Minibinder design against an Asgard group HTH arsR-type domain-containing protein

The target is an HTH arsR-type domain-containing protein from the Asgard group.

Target sequence: MSSKINNWLELINKKKSKKEYIKELKEKVQAIKKEEEFKKDLTYFTALGNELRLVILKLLESESLCTCVLAETFGMSESSISHHLRILENAGLIIGSKKGLYIAYYTKSNLIAELSEKE

Starting binder sequence: MSKLLRRISRIANPAKRLLVYEGVQILLRAEGGKYESEYKETGSEEAKRKSEKFKSQAAEFQKAIDEAKAAQ

Backbone model:
Amino acid sequence: MSSKINNWLELINKKKSKKEYIKELKEKVQAIKKEEEFKKDLTYFTALGNELRLVILKLLESESLCTCVLAETFGMSESSISHHLRILENAGLIIGSKKGLYIAYYTKSNLIAELSEKE
Amino acid sequence: MSKLLRRISRIANPAKRLLVYEGVQILLRAEGGKYESEYKETGSEEAKRKSEKFKSQAAEFQKAIDEAKAAQ
């Protein structure tokens, strides 16, 4: 019952103990999770990586829409649509604005604005 | 824009990666349209340049989308 990790370290000619190597990797994991860019990418890419939310964004490209219209369009409850809108809004991809008794949603390009400034 | 394309290319799930490429393209087009409208209303040369920039960036994403679909 040899350690698979020790065998791997020997295979790749790593001159560190298993304990030291795993400790270093755990520290790298924590450092990556704390990176601002990583946190932003995770939030934005998770929000975008859903077919329903992608279609919602496509519809909003040409006009603003409220939750009730989206719910009717997709044959879903307003609470289910609201869940997806909240995910998009929390990621900074859409914004809600009061229009009478409704909230009209529009695209908001936080990701694009930030990337434009970096490039 | 190449930095963003590289970060998206690191997404391991190819179906999710494609959806993210498409989502970013939608946002780029929306921003380009916003500045196109501003140019038409004000004649701002900066708005015109921004509109063209976002349209060009959307075209870069179209290439990534086409390649991702062809690889499937």

Every structure here is a prediction, and every binding outcome is computed from those structures rather than measured.

Candidate 1. Relative to the starting design, I26V makes the binder a far better predicted binder of the target. Ile26, in the binder's second helix, lies against the target's Leu54, Leu57 and Lys58. Valine, one carbon smaller, keeps Leu57 and Lys58 and trades Leu54 for Glu61. Nearby, the binder's Arg29 escapes its like-charge encounter with the target's Lys58 and forms a salt bridge with Glu61, while the binder's Ala30 meets the target's Thr107. The smaller side chain probably lets the helix settle where its charges are better matched. This candidate becomes the parent.

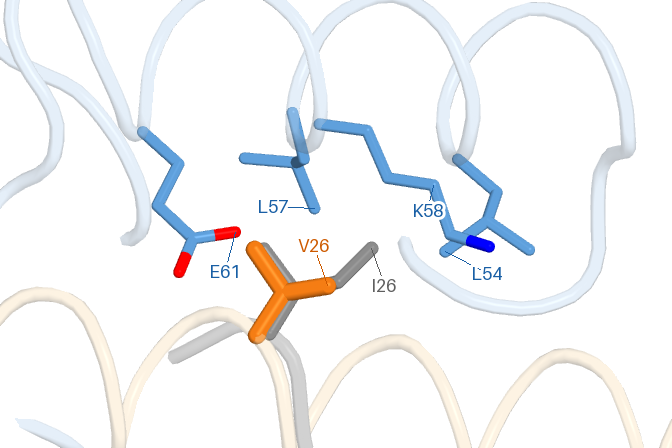
I26V beside the target's Leu54, Leu57, Lys58 and Glu61, with the old side chain in gray, the new one in orange and target residues in blue. In every panel, a dashed line is a polar contact in that particular model; the description keeps to bonds found in a majority of the models.

Candidate 2. What R29E does to predicted binding, relative to the parent, is reduce it sharply. The binder's Arg29 rests against the target's Glu61 and pairs with its charge. With glutamate there, the binder cannot be placed reliably on the target, so there are no new contacts to read. Replacing an attractive charge pair with two acids is the likely cause. The parent keeps Arg29.

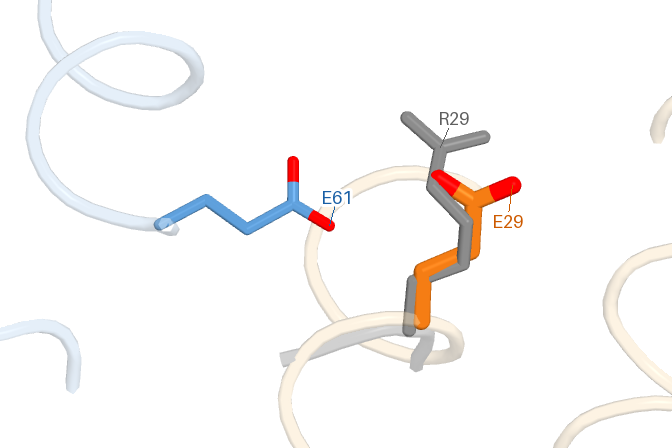
R29E and the target's Glu61.

Candidate 3. In the computational screen, L19E is predicted to weaken binding. Leu19, early in the binder's second helix, covers the target's Gly49 and Asn50 in a loop and Glu51 and Leu54 in the helix that follows. Glutamate loses Glu51, keeps the others and adds a hydrogen bond to the Asn50 backbone. Elsewhere, the binder's Phe54 reaches the target's Ser116. These gains probably do not repay the cost of partly burying a charge near the acidic Glu51, where leucine offers a nonpolar surface. The edit is dropped.

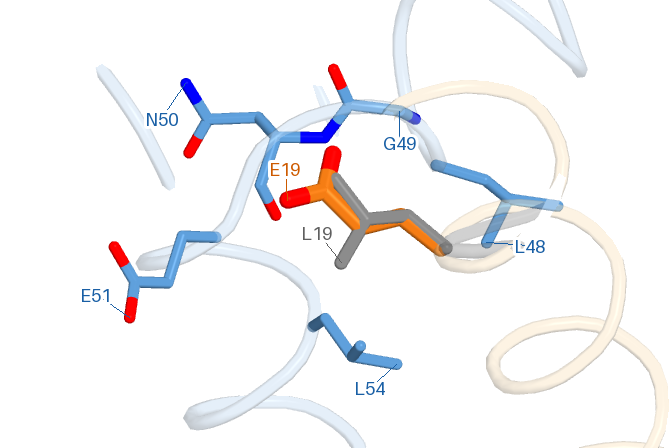
L19E with the target's Leu48, Gly49, Asn50, Glu51 and Leu54.

Candidate 4. K3L — predicted call: no real difference from the parent. Lys3, near the start of the binder's first helix, touches Glu119, the target's last residue. Leucine finds no lasting partner on the target. Chain ends are often mobile, which may explain why this contact can be given up at so little cost. The parent stays as it is.

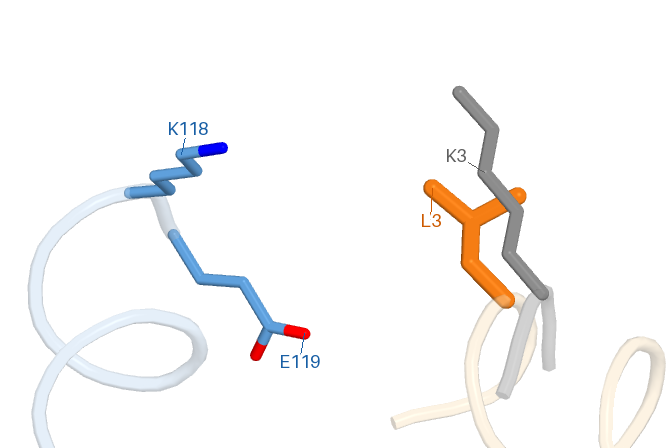
K3L near the target's Lys118 and Glu119.

Candidate 5. Relative to the parent, L5F makes the design a poorer binder in the predictions. Position 5 is in the binder's first helix, and neither leucine nor phenylalanine there makes a consistent contact with the target. The differences appear further off, where the binder's Ala30 loses the target's Thr107 and its Glu31 picks up the target's Ala113. The larger ring may disturb the binder's own packing, but the contacts do not clearly explain the result. Leu5 is retained.

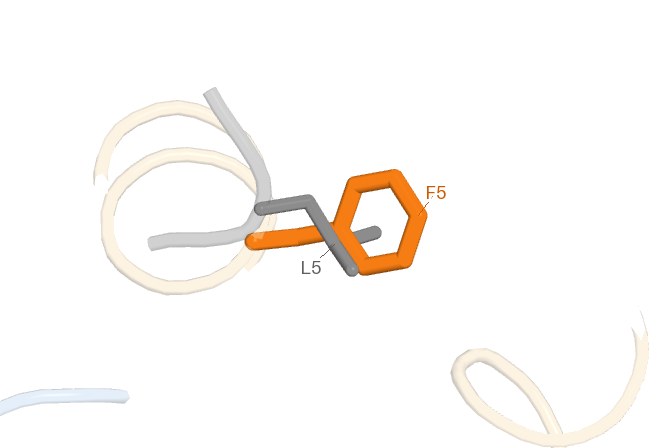
L5F, with no target residue close enough to be drawn.

Candidate 6. The effect of A30N on predicted binding is a large reduction from the parent. Ala30, in the binder's second helix, sets its methyl group against Thr107 on a target strand. Asparagine replaces that contact with a hydrogen bond to the same threonine, and the binder's neighbouring Arg29 no longer lies snugly against the target's Glu61. The site seems to have little room for a larger, polar side chain, and asparagine is also a poorer helix former than alanine. The edit is not carried forward.

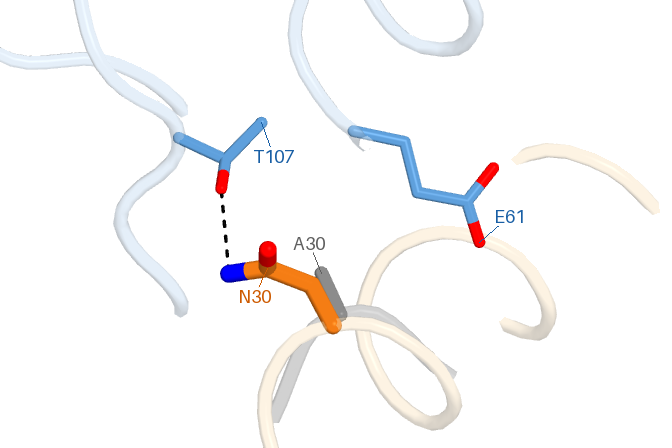
A30N with the target's Glu61 and Thr107.

Candidate 7. In the screen, L28V and K34R together are predicted to strengthen binding over the parent. Both sit in the binder's second helix. At position 28, valine touches the target's Ile112 just as leucine does. At position 34, lysine hydrogen-bonds to the backbone of the target's Thr107, and arginine keeps that bond while adding another to the same residue, as its broad guanidinium group allows. The added bond is the visible change, but this candidate alone cannot divide the credit between the edits. Both pass into the new parent.

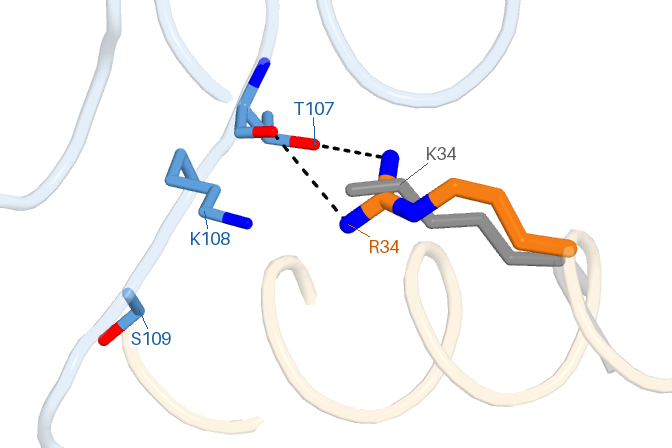
K34R with the target's Thr107, Lys108 and Ser109.

Candidate 8. I11F with E22W — predicted call: far worse than the parent. Ile11, in the loop after the binder's first helix, touches the target's Phe45. Glu22, in the binder's second helix, lies against the target's Leu54 and forms a salt bridge with Lys58. The variant yields no trustworthy arrangement of the complex. Either aromatic ring could crowd its site, and tryptophan also removes the charge that pairs with Lys58, so neither edit can be singled out. Both are dropped.

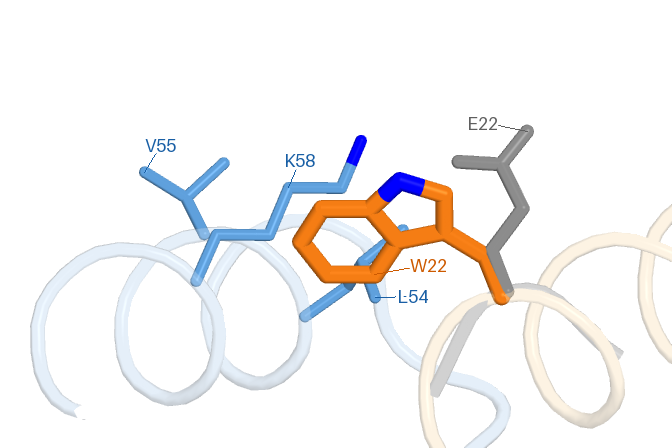
E22W, with the variant laid onto the earlier design's pose, beside the target's Leu54, Val55 and Lys58.

Candidate 9. Relative to the parent, E31Q and R34K make the design a much poorer predicted binder. In the parent, the binder's Glu31 lies against the target's Ile112, and its Arg34 hydrogen-bonds to the target's Thr107. After the edits, Gln31 only grazes the target's Ser109, and Lys34 just brushes Thr107 without those bonds. This end of the second helix appears to lose its grip. Lysine does bond to the Thr107 backbone in an earlier parent, so the loss cannot simply be blamed on R34K. Glu31 and Arg34 both stay.

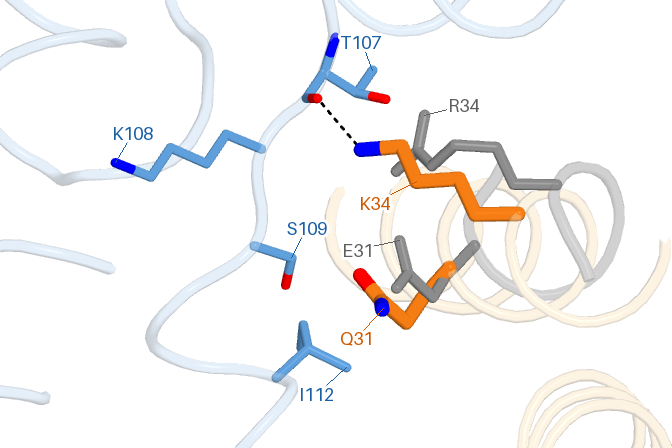
E31Q and R34K with the target's Thr107, Lys108, Ser109 and Ile112.

Candidate 10. What Q57H does to predicted binding, relative to the parent, is improve it. Gln57, in the binder's third helix, has no persistent contact with the target. Histidine leans against the target's Leu115 and hydrogen-bonds to its backbone, a combination that suits a flat ring carrying polar nitrogens. The binder's Lys53 also gains a hydrogen bond to the backbone of the target's Glu117, while its Lys16 meets the target's Phe45 and its Ala30 meets Glu61. A firmer hold on the target's C-terminal segment plausibly accounts for the gain. This candidate becomes the parent.

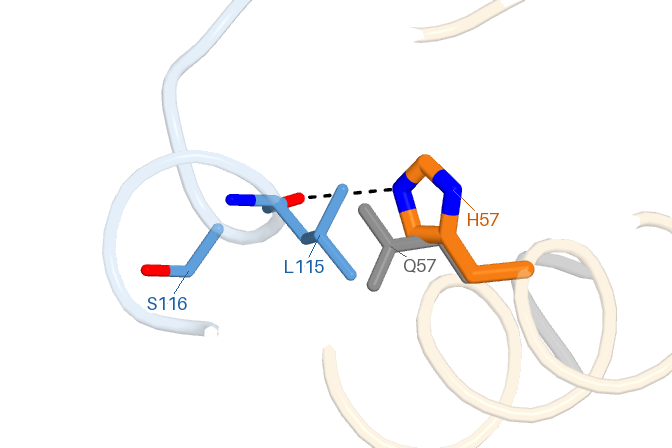
Q57H with the target's Leu115 and Ser116.

Candidate 11. In the screen, K16F is predicted to leave binding essentially unchanged from the parent. Lys16, early in the binder's second helix, rests against the target's Phe45. Phenylalanine keeps that contact and extends to the target's Gly49. Lysine's long hydrocarbon stem may already supply what this spot rewards, leaving little for an aromatic ring to add. The parent keeps Lys16.

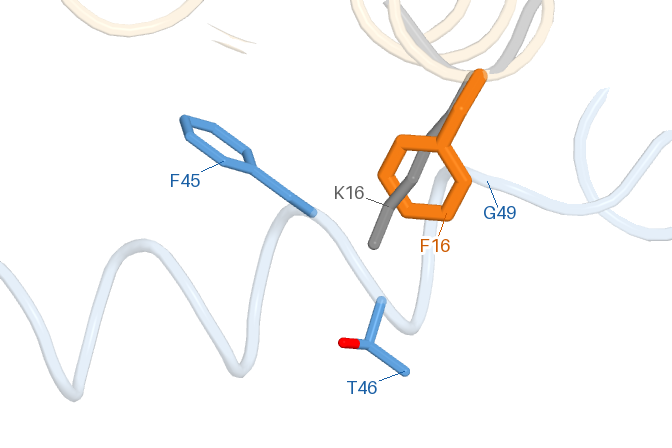
K16F with the target's Phe45, Thr46 and Gly49.

Candidate 12. V28L — predicted call: far worse than the parent. This restores the binder's original leucine, and both side chains touch the target's Ile112. The changes lie elsewhere: the binder's Arg7 loses its salt bridge to the target's Glu114, Lys16 leaves the target's Phe45, and Lys53 loses its bond to the target's Glu117 backbone. New contacts from the binder's Met1, Glu31 and Arg34, to the target's Ser116, Ser109 and Lys108 backbone respectively, apparently do not compensate. The longer side chain may shift how the whole binder sits. Valine therefore matters on its own in this parent, which suggests that it contributes in candidate 7 too. Val28 stays.

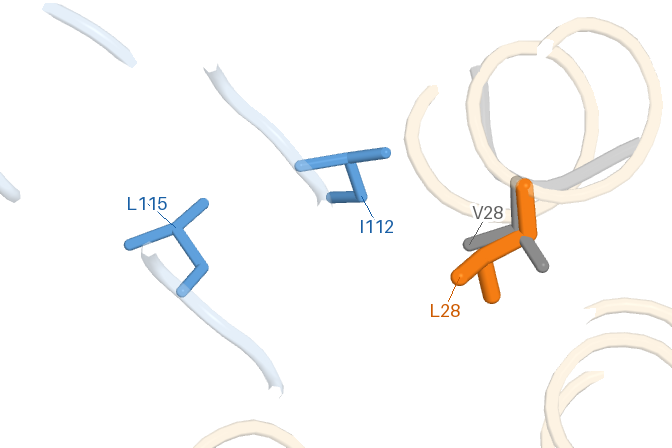
V28L with the target's Ile112 and Leu115.

Candidate 13. Relative to the parent, L27F makes the design a far poorer binder by prediction. Leu27, in the middle of the binder's second helix, contacts the target's Thr107, Ser109 and Ile112. Phenylalanine gives up Ser109 but reaches further, to Leu57, Leu93, Lys108 and Leu111. Meanwhile the binder's Val26 comes away from the target's Leu57 and Lys58, and its Lys16 from Phe45, although the binder's Met1 and Ser2 gain backbone hydrogen bonds to the target's Glu119. The ring seems to win its own contacts by prying its neighbours off the surface. The edit is dropped.

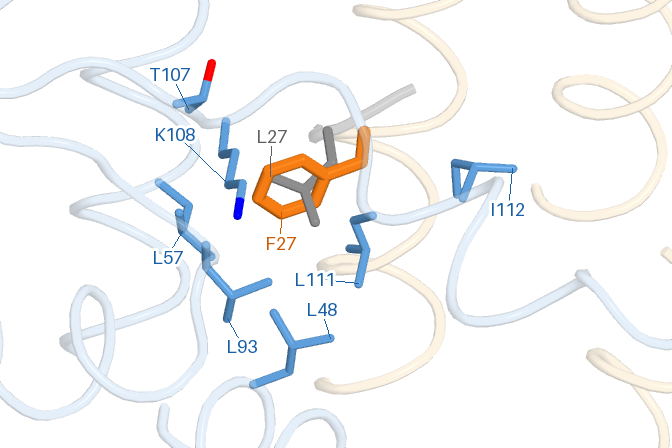
L27F among the target's Leu48, Leu57, Leu93, Thr107, Lys108, Leu111 and Ile112.

Candidate 14. The effect of I11A on predicted binding is a steep fall from the parent. In the binder's loop, alanine still touches the target's Phe45, but a methyl group offers much less surface to that ring than isoleucine does. The binder's Lys16 also loses Phe45, and its Ala30 loses the target's Glu61. Isoleucine probably fills a space that helps seat the rest of the binder. Since the variant carrying phenylalanine here also fares badly, albeit with a second edit, there is no support for simply adding bulk. Ile11 is retained.

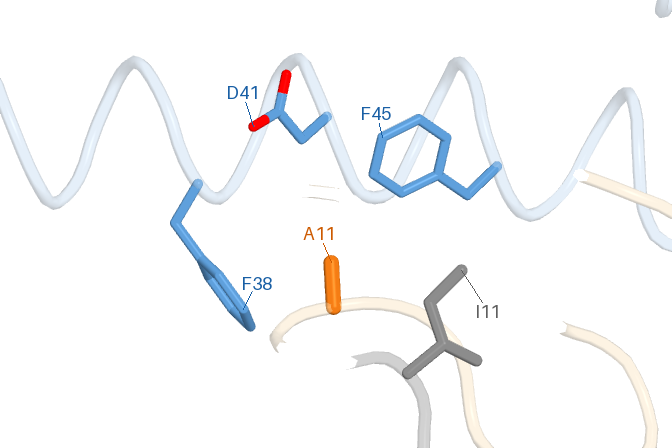
I11A, with the old binder laid onto the new pose, beside the target's Phe38, Asp41 and Phe45.

Candidate 15. In the screen, K16F and F54L together are predicted to leave binding about level with the parent. The binder's Phe16 again touches the target's Phe45 and Gly49. In the binder's third helix, Phe54 spans the target's Ile112, Leu115 and Ser116, while leucine reaches only the last two. The binder's Lys50 gains contact with Ser116, and its Lys53 with both Leu115 and Ser116, perhaps offsetting the loss. Because K16F alone makes no difference, F54L appears roughly neutral too. Neither edit is adopted.

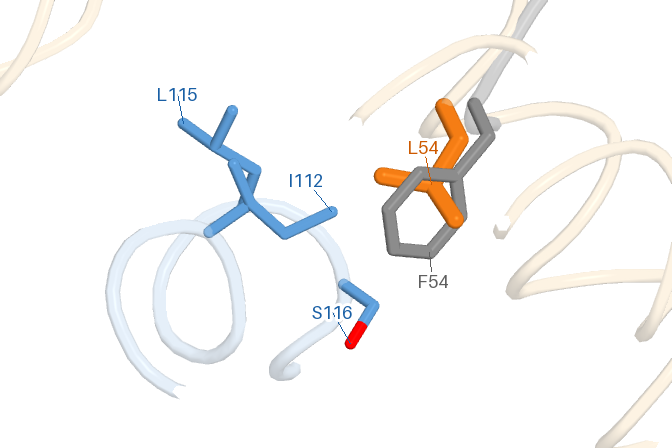
F54L with the target's Ile112, Leu115 and Ser116.

Candidate 16. R29E, now on the current parent — predicted call: far worse. This time the complex can be modelled, and the binder's Glu29 sits close to the target's Glu61, acid facing acid, where arginine makes a salt bridge. The binder's Glu22 also loses its salt bridge to the target's Lys58, Ala30 leaves the target's Glu61, and Lys16 slips from the target's Phe45 to Gly49. Repulsion that displaces the second helix would fit both this result and candidate 2. Arg29 stays.

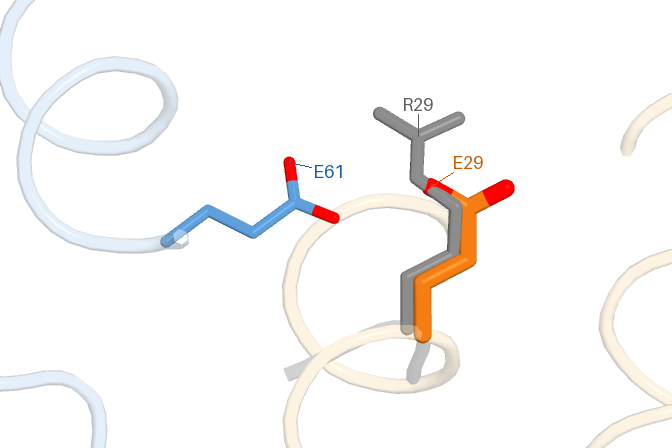
R29E beside the target's Glu61.

The best design overall is candidate 10, which carries I26V, L28V, K34R and Q57H. It is predicted to bind far better than the starting design, and its interface is modelled with confidence.

Final binder sequence: MSKLLRRISRIANPAKRLLVYEGVQVLVRAEGGRYESEYKETGSEEAKRKSEKFKSHAAEFQKAIDEAKAAQ

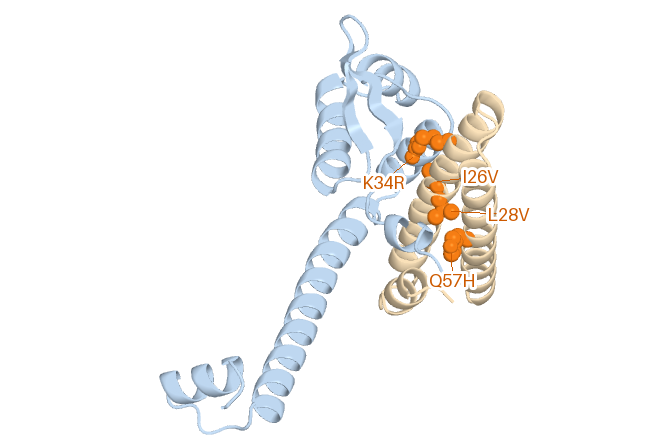
The whole final complex, with the target in pale blue, the binder in pale orange and the side chains that differ from the start as orange spheres.

The predictions favor a binder whose second helix lies close to the target, with modestly sized nonpolar side chains along it. That means valine at binder position 26 against the target's Leu57, Lys58 and Glu61, leucine at 27 and valine at 28 against Ile112, and alanine at 30. They also favor leucine over an acid at binder position 19, by the target's Gly49 to Glu51, and isoleucine at 11 on the target's Phe45. The binder's Ile8 and Val20 share that ring, and its Leu4 meets the target's Leu111 and Leu115, though these three are untested.

Among polar contacts, the clearest predicted preference is for arginine at binder position 29, opposite the target's Glu61. Histidine at 57 is favored against the target's Leu115 and its backbone. The binder's Glu22 facing the target's Lys58, Glu31 on Ile112 and Arg34 on Thr107 are worth keeping, although they are only tested in paired edits. The binder's Arg7, also untested, pairs with the target's Glu37, Asp41 and Glu114. Binder positions 3, 16 and 54 tolerate the nonpolar replacements tried.

The predictions disfavor extra bulk at binder positions 26, 27, 28 and 30, an acid at 19 or 29, alanine at 11 and phenylalanine at 5. An added hydrogen bond or a wider reach is not enough by itself: the favored side chains are those that fit while leaving their neighbours' contacts with the target in place.